# A nanobody against a cyclic nucleotide-binding domain protein

The target was a cyclic nucleotide-binding domain protein from *Leptospira borgpetersenii*.

Target sequence: MNEIRDSNSWKALAESRHFRGLTSHQITQLELIMTLHKVNAGSILVKEKEFYGDAYIIRSGKVNVYQEGNLLAELTDGDFVGEIYNISKSFVSNYTFQAEIDTELYSIQQNDLIDYVKKNPGVYMRMNTVYS

Starting nanobody, numbered sequentially along the chain: QVQLQESGGGLVQAGGSLRLSCAASGTILGIYDMGWYRQAPGKQREWVAGILFFGTTDYADFVKGRFTISRDNAKNTVFLQMNSLKPEDTAVYYCNRLPLVPDPLGWPWGKGTQVTVSS

The two are predicted to dock like this:
């Protein structure tokens, strides 16, 4: 059983660059659709040329991004793995996302994320407007 | 490779209007949420407006009521109608996807289009 619901740890992530400025109610509603997963080093989260599944946000760990075997990027705490959501049923990943170390992820089903965003469009638009 | 091209900027007096365009090659904009951003000299790039793929829009507080984002998916183009322009709106304006994706997975920024508002 790898699913863990941990609202206190999610609040620490909510202070990250993606979630800064959310109200307590908005955090609580988002938490209701998140599931915490733990994956081992080497786990493939999304494989290139395959359709995206759930949206993932790294709680702690490191995820490498590959294309045709080439390392392109490293993602870490607070980063999204792939697209936050994708409404196109023919949209496939251009990249392989693979855990480099043991990694904890928040996962959100795409339909749940879309429903949340429809009710909270301003929250979504502000979550990732800061460019570093 | 996605390439973004912004146009429609220029010099305008305060109170004037401009309409910016964002064209793309290498992708279909209509399946993405899109945003307009701006960067004044010596400042960080800041979000201005967004449009979700299902049509909902939102705006930064400093432009609400004055700017309108829209898109024409048949032309693969996103627009920013800017009315009641103020000198504080002077910046280079850029389009990109929303949310921004970390390098190098994100789309390369275009050159932007300069908007200059004289008092």

All structures and binding outcomes described here are computational predictions, not assay measurements.

## Gly50Asp + Thr56Ser

Gly50Asp + Thr56Ser, in CDR2, was predicted to impair binding. In the parent, the best design so far, Gly50 grazed target Met125 and Thr56 lay against target Pro121. The variant had no reliable pose, but a carboxylate may have been unwelcome beside this nonpolar patch.

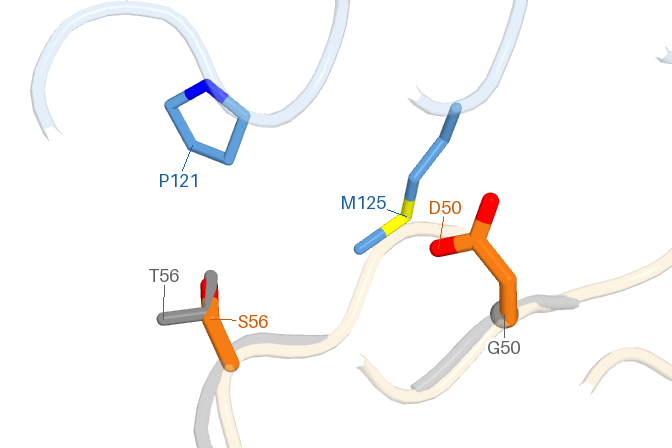
Gly50Asp + Thr56Ser overlaid on the parent's pose, with old side chains gray, new ones orange, and target Pro121 and Met125 blue. Throughout, dashed lines are the polar contacts of just the one model drawn; only those that persist from model to model count as bonds in the text.

## Leu52Thr + Phe53Ile

Leu52Thr + Phe53Ile was predicted to be deleterious. Leu52 had rested on target Tyr124 and Met125, and Phe53 on target Ile87. The smaller replacements may have buried less hydrophobic surface, although their placement was uncertain.

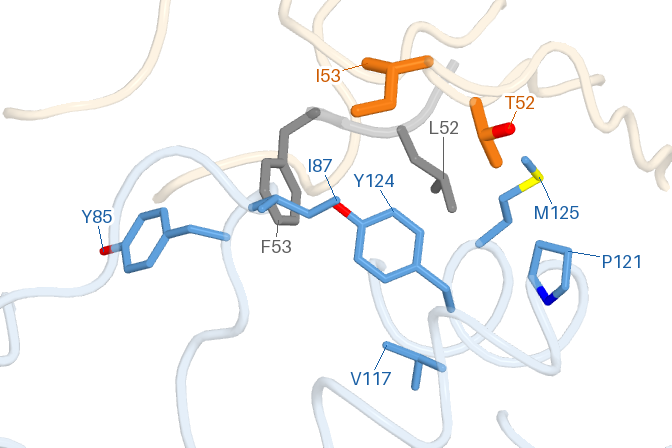
Leu52Thr + Phe53Ile near target Ile87, Tyr124 and Met125.

## Gly50Gln + Phe53Arg

Predicted binding weakened with Gly50Gln + Phe53Arg, and no dependable pose emerged. Glutamine may have crowded target Met125, while arginine put a charge where a ring had met target Ile87.

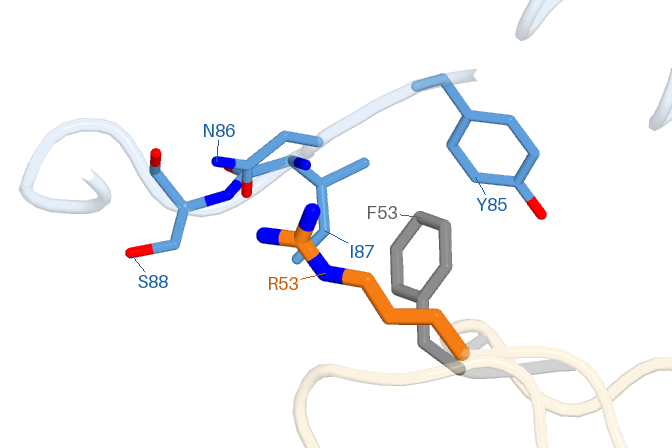
Phe53Arg overlaid on the parent's pose, near target Tyr85, Asn86, Ile87 and Ser88.

## Thr57Asn + Leu98Phe

Thr57Asn + Leu98Phe was also expected to impair binding. Thr57 had only brushed target Met125, whereas Leu98, in CDR3, packed against it and made a backbone hydrogen bond to target Tyr124. A rigid ring may have fitted poorly there, but the variant's contacts were unresolved.

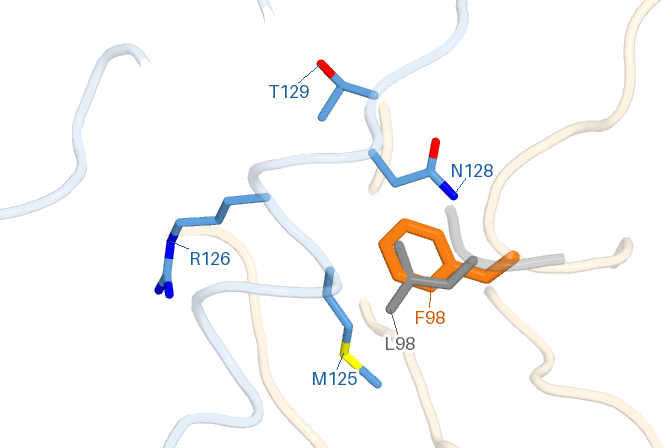
Leu98Phe with target Met125, Arg126, Asn128 and Thr129.

## Gly50Ser + Leu98Val

The milder pair Gly50Ser + Leu98Val was predicted to be deleterious. Both positions bordered target Met125, suggesting that the fit around it was sensitive to shape. With no trustworthy pose, this remained conjecture.

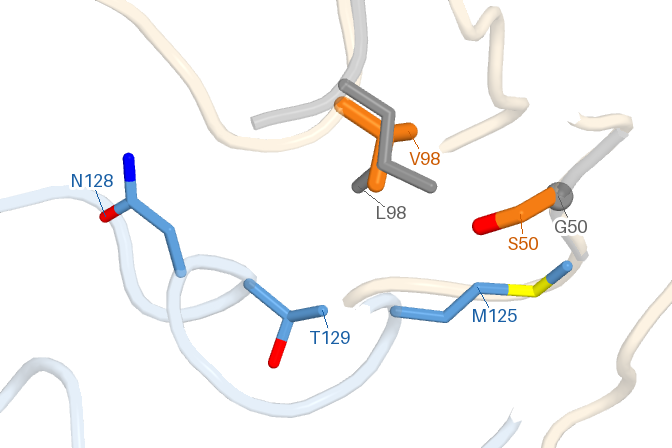
Gly50Ser + Leu98Val overlaid on the parent's pose, beside target Met125, Asn128 and Thr129.

## Thr57Asn + Asp58Asn

Thr57Asn + Asp58Asn impaired modelled binding and left the pose uncertain. Asp58 had touched target Met125 and formed a salt bridge with target Arg126. Neutral asparagine cannot supply that ion pair, which may have contributed.

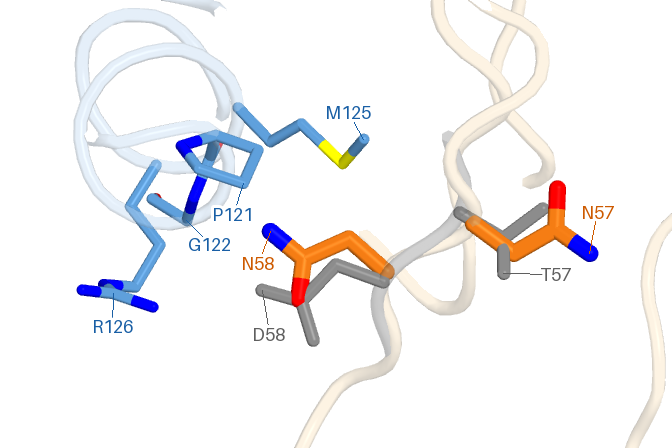
Thr57Asn + Asp58Asn overlaid on the parent's pose, near target Met125 and Arg126.

## Phe53Tyr + Phe54Trp

Phe53Tyr + Phe54Trp was predicted to improve binding and became the parent. Residue 53 moved from target Ile87 to Ser88, a polar neighbour compatible with tyrosine. Trp54 retained the contact with target Lys118 and added Val117, probably because the broader indole covered more of that helix. Neither substitution was tried alone.

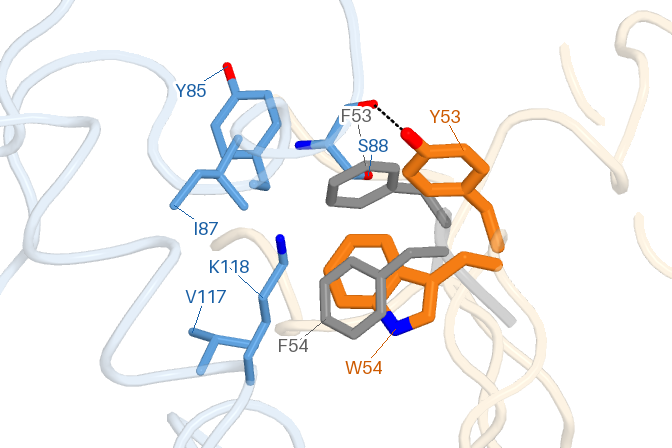
Phe53Tyr + Phe54Trp with target Ile87, Ser88, Val117 and Lys118.

## Asp33Asn + Asp103Ser

Asp33Asn + Asp103Ser was predicted to be beneficial, and both were carried forward. Residue 33, in CDR1, stayed against target Tyr124 but traded hydrogen bonds with target Ser88 and Tyr124 for one to the Ile87 backbone. Asp103 had skimmed target Ala73; Ser103 had no lasting partner. Meanwhile Tyr53 gained target Ile87 and Pro104 lost target Ala73. Removing two charges may have lowered the cost of shedding water.

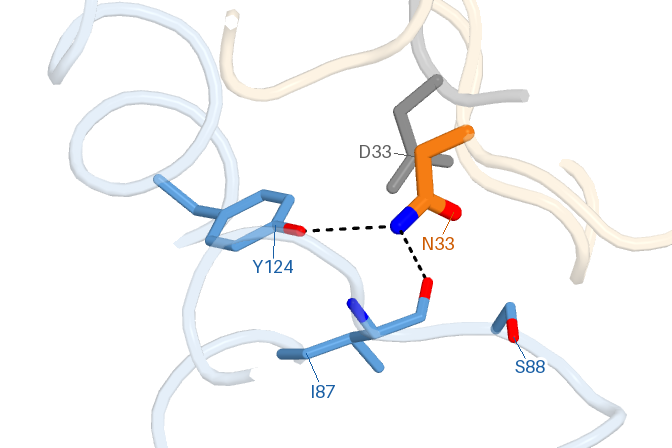
Asp33Asn with target Ile87, Ser88 and Tyr124.

## Trp54Asp + Leu98Trp

Trp54Asp + Leu98Trp was predicted to be strongly deleterious. Trp54 had covered target Ile114, Val117 and Lys118, largely nonpolar contacts that a short carboxylate could hardly reproduce. Tryptophan at 98 may also have crowded target Met125, though the variant could not be placed reliably.

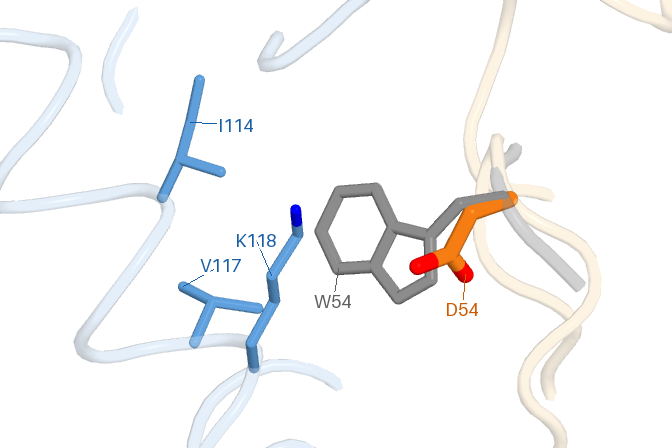
Trp54Asp overlaid on the parent's pose, by target Ile114, Val117 and Lys118.

## Leu100Ala + Leu105Met

Computed binding declined with Leu100Ala + Leu105Met. Ala100 scarcely reached target Asn128, where leucine had packed. Met105 kept target Val65 and Tyr95 and exchanged Leu72 for Leu75 and Phe97, but lost a backbone hydrogen bond to Tyr95. Nanobody Trp47 and Tyr59 also parted from target Arg126, and the losses apparently outweighed the new packing.

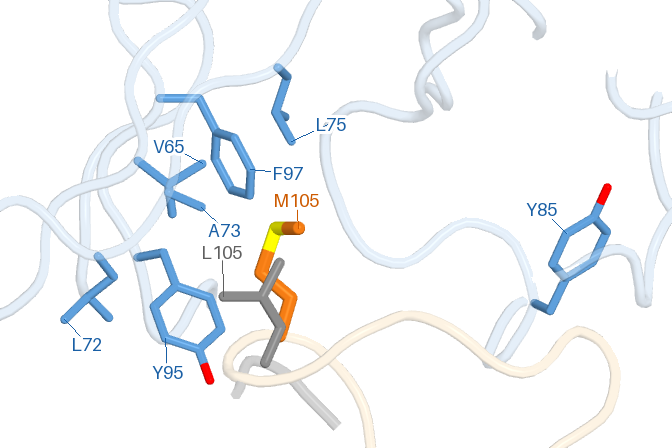
Leu105Met among target Val65, Leu72, Leu75, Tyr95 and Phe97.

## Leu98Met + Gly106Ile

Leu98Met + Gly106Ile was predicted to impair binding severely, with no credible pose. Methionine may have fitted target Met125 less well than leucine did. Isoleucine may have strained CDR3 where glycine had lightly touched target Tyr95.

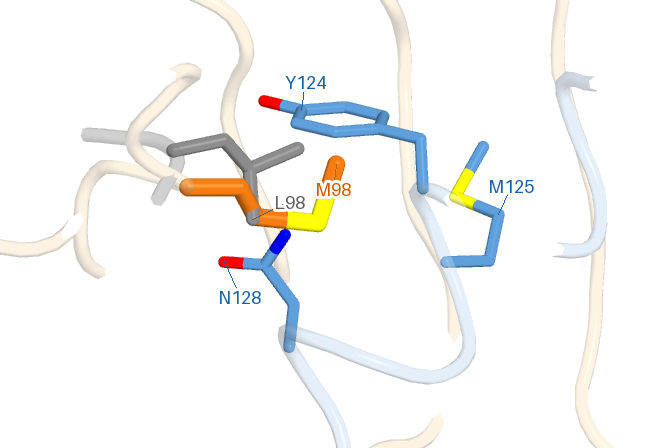
Leu98Met beside target Tyr124, Met125 and Asn128.

## Val101Pro

Val101Pro alone was predicted to improve binding greatly, giving the new parent. Valine had leaned on target Tyr85; in a shifted pose, proline settled against target Phe80, Gly82 and Leu113. Nanobody Ile31 left target Lys89 for Tyr85 and Asn86, forming a hydrogen bond between its backbone and that of Asn86. Contacts from Trp47 to target Arg126 and from Tyr53 to target Ile87 disappeared. Proline restricts backbone rotation and may have held CDR3 in a more complementary shape.

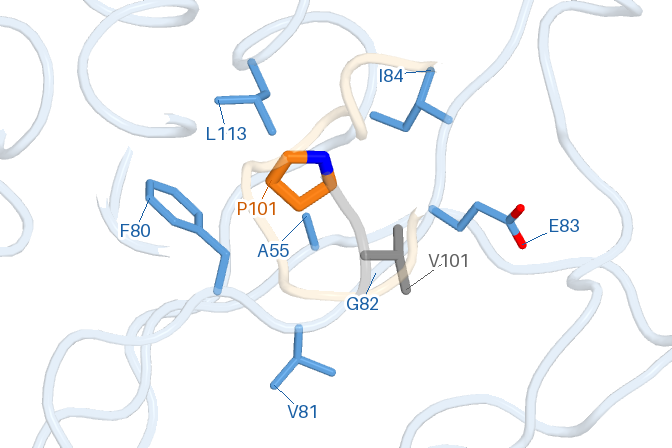
Val101Pro near target Phe80, Gly82 and Leu113, with the earlier nanobody overlaid on the new pose.

## Pro104Phe + Leu105Tyr

The prediction for Pro104Phe + Leu105Tyr was impaired binding. Residue 104 kept target Tyr131 but lost Leu75. Tyr105 preserved leucine's contacts and added a backbone hydrogen bond to target Tyr95. However, the pose moved and nanobody Ile31 and Tyr32 left target Tyr85, so gains in CDR3 seem to have come at the expense of CDR1.

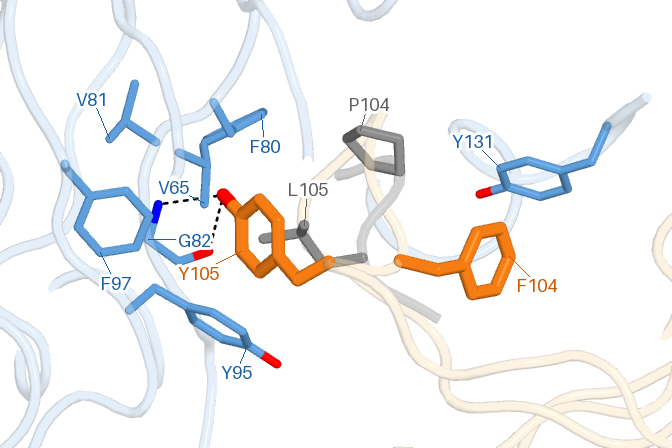
Pro104Phe + Leu105Tyr with target Val65, Tyr95, Phe97 and Tyr131.

## Asp58Ser + Leu98Ser

Asp58Ser + Leu98Ser was predicted to be highly deleterious. Both serines made new hydrogen bonds, Ser58 to the backbone of target Met125 and Ser98 to target Tyr124. Yet leucine's packing on target Met125 and Asn128 vanished, as did the hold of Asn33 on target Tyr124. The added polar bonds apparently could not compensate.

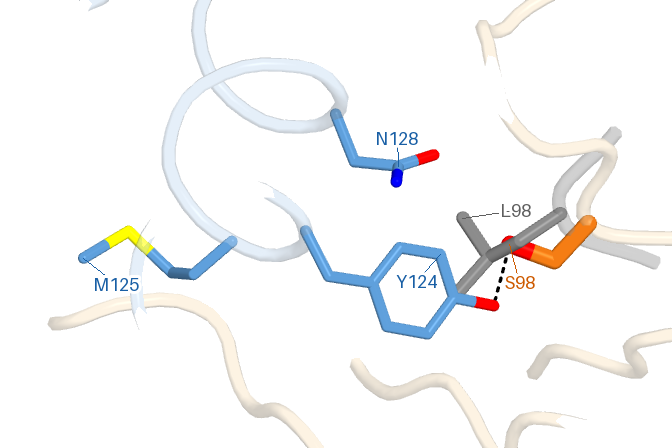
Leu98Ser beside target Tyr124, Met125 and Asn128.

## Pro99Arg + Pro102Ile

Predicted binding fell sharply with Pro99Arg + Pro102Ile. The Pro99 backbone had accepted hydrogen bonds from target Tyr124 and Asn128, while Pro102 nestled among target Phe80, Tyr124, Met127, Asn128 and Tyr131. No convincing pose remained, perhaps because the larger residues disturbed both loop shape and fit.

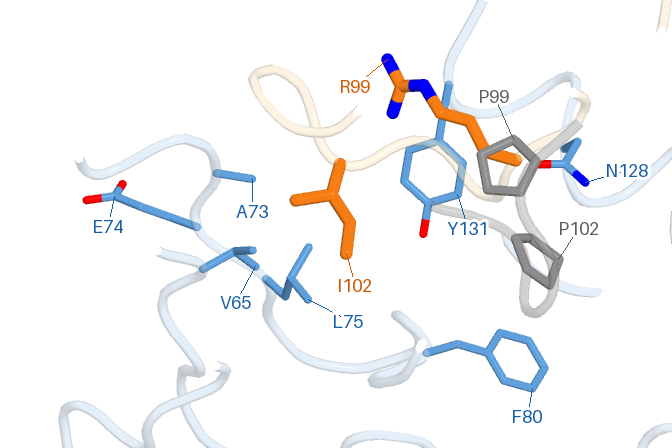
Pro99Arg + Pro102Ile overlaid on the parent's pose, near target Phe80, Asn128 and Tyr131.

## Tyr53Leu + Pro101Ala

Tyr53Leu + Pro101Ala was expected to impair binding greatly, and its pose was uncertain. It removed both the aromatic ring facing target Tyr85 and Asn86 and the proline facing target Phe80, Gly82 and Leu113. Either loss could have mattered.

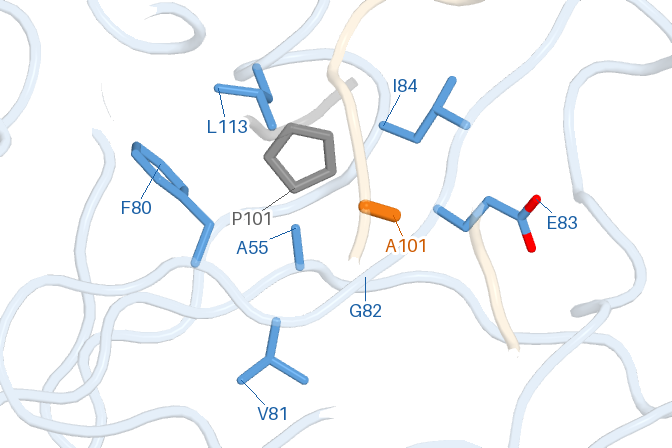
Pro101Ala overlaid on the parent's pose, near target Phe80, Gly82 and Leu113.

## Pro101Met

Pro101Met was predicted to be strongly deleterious. Methionine made only glancing contact with target Gly82, Thr129 and Tyr131, and a change of pose separated Ile31 from target Tyr85 and Asn86. Asp58 regained its salt bridge with target Arg126 without rescuing the variant. Hydrophobicity alone thus seemed insufficient at 101.

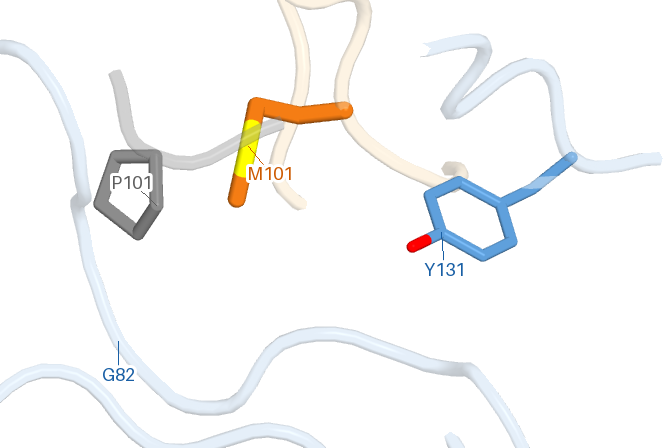
Pro101Met near target Gly82 and Tyr131, with the parent overlaid on the new pose.

## Pro101Gly

Pro101Gly likewise caused a large loss of predicted binding. Glycine merely brushed target Tyr85 and Tyr131, the pose shifted, and Ile31 again lost target Tyr85 and Asn86. Proline's compact, constrained ring probably explained its advantage over glycine, methionine and valine alike.

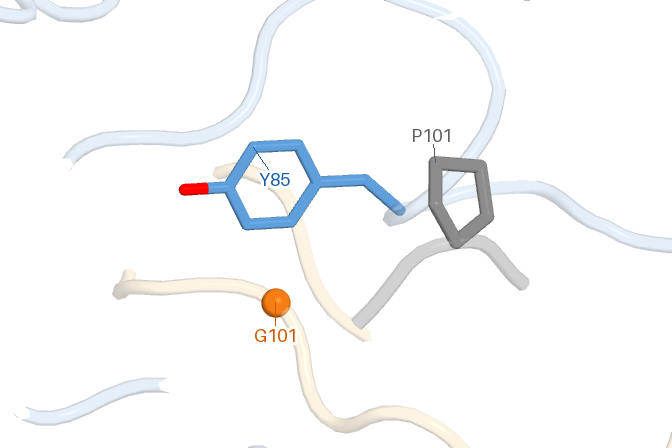
Pro101Gly near target Tyr85, with the parent overlaid on the new pose.

## The final design and the target's preferences

The best design carried Asp33Asn + Phe53Tyr + Phe54Trp + Val101Pro + Asp103Ser. It was predicted to bind far better than the starting nanobody, with a confidently modelled interface.

Final sequence: QVQLQESGGGLVQAGGSLRLSCAASGTILGIYNMGWYRQAPGKQREWVAGILYWGTTDYADFVKGRFTISRDNAKNTVFLQMNSLKPEDTAVYYCNRLPLPPSPLGWPWGKGTQVTVSS

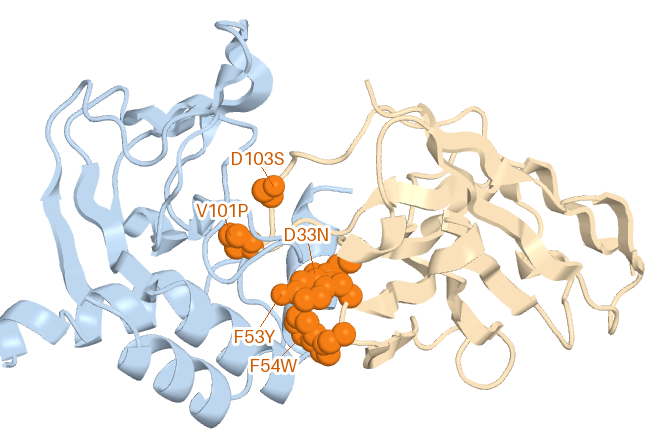
The final complex, with the target pale blue, the nanobody pale orange and the substituted side chains as orange spheres.

The predictions favored nonpolar cover for the target's helical surface: nanobody Trp54 on target Val117 and Lys118, and nanobody Trp47, Leu52 and Leu98 around target Met125. Nearby, neutral Asn33 hydrogen-bonded to target Tyr124. Nanobody Ile31 and the aromatic Tyr32 and Tyr53 held the target loop containing Tyr85 and Asn86.

In CDR3 they favored a proline-rich loop, most clearly Pro101 against target Phe80, Gly82 and Leu113. Pro99 supplied backbone hydrogen bonds, Pro102 and Pro104 compact packing, and Leu105 an aliphatic contact with target Val65, Tyr95 and Phe97. Arg97, never varied, paired with target Glu83.

The predictions disfavored replacing those prolines, enlarging Gly50, exchanging Leu98, or putting small polar residues at hydrophobic contacts. Except at position 101, these preferences came from paired substitutions, so individual contributions remained uncertain.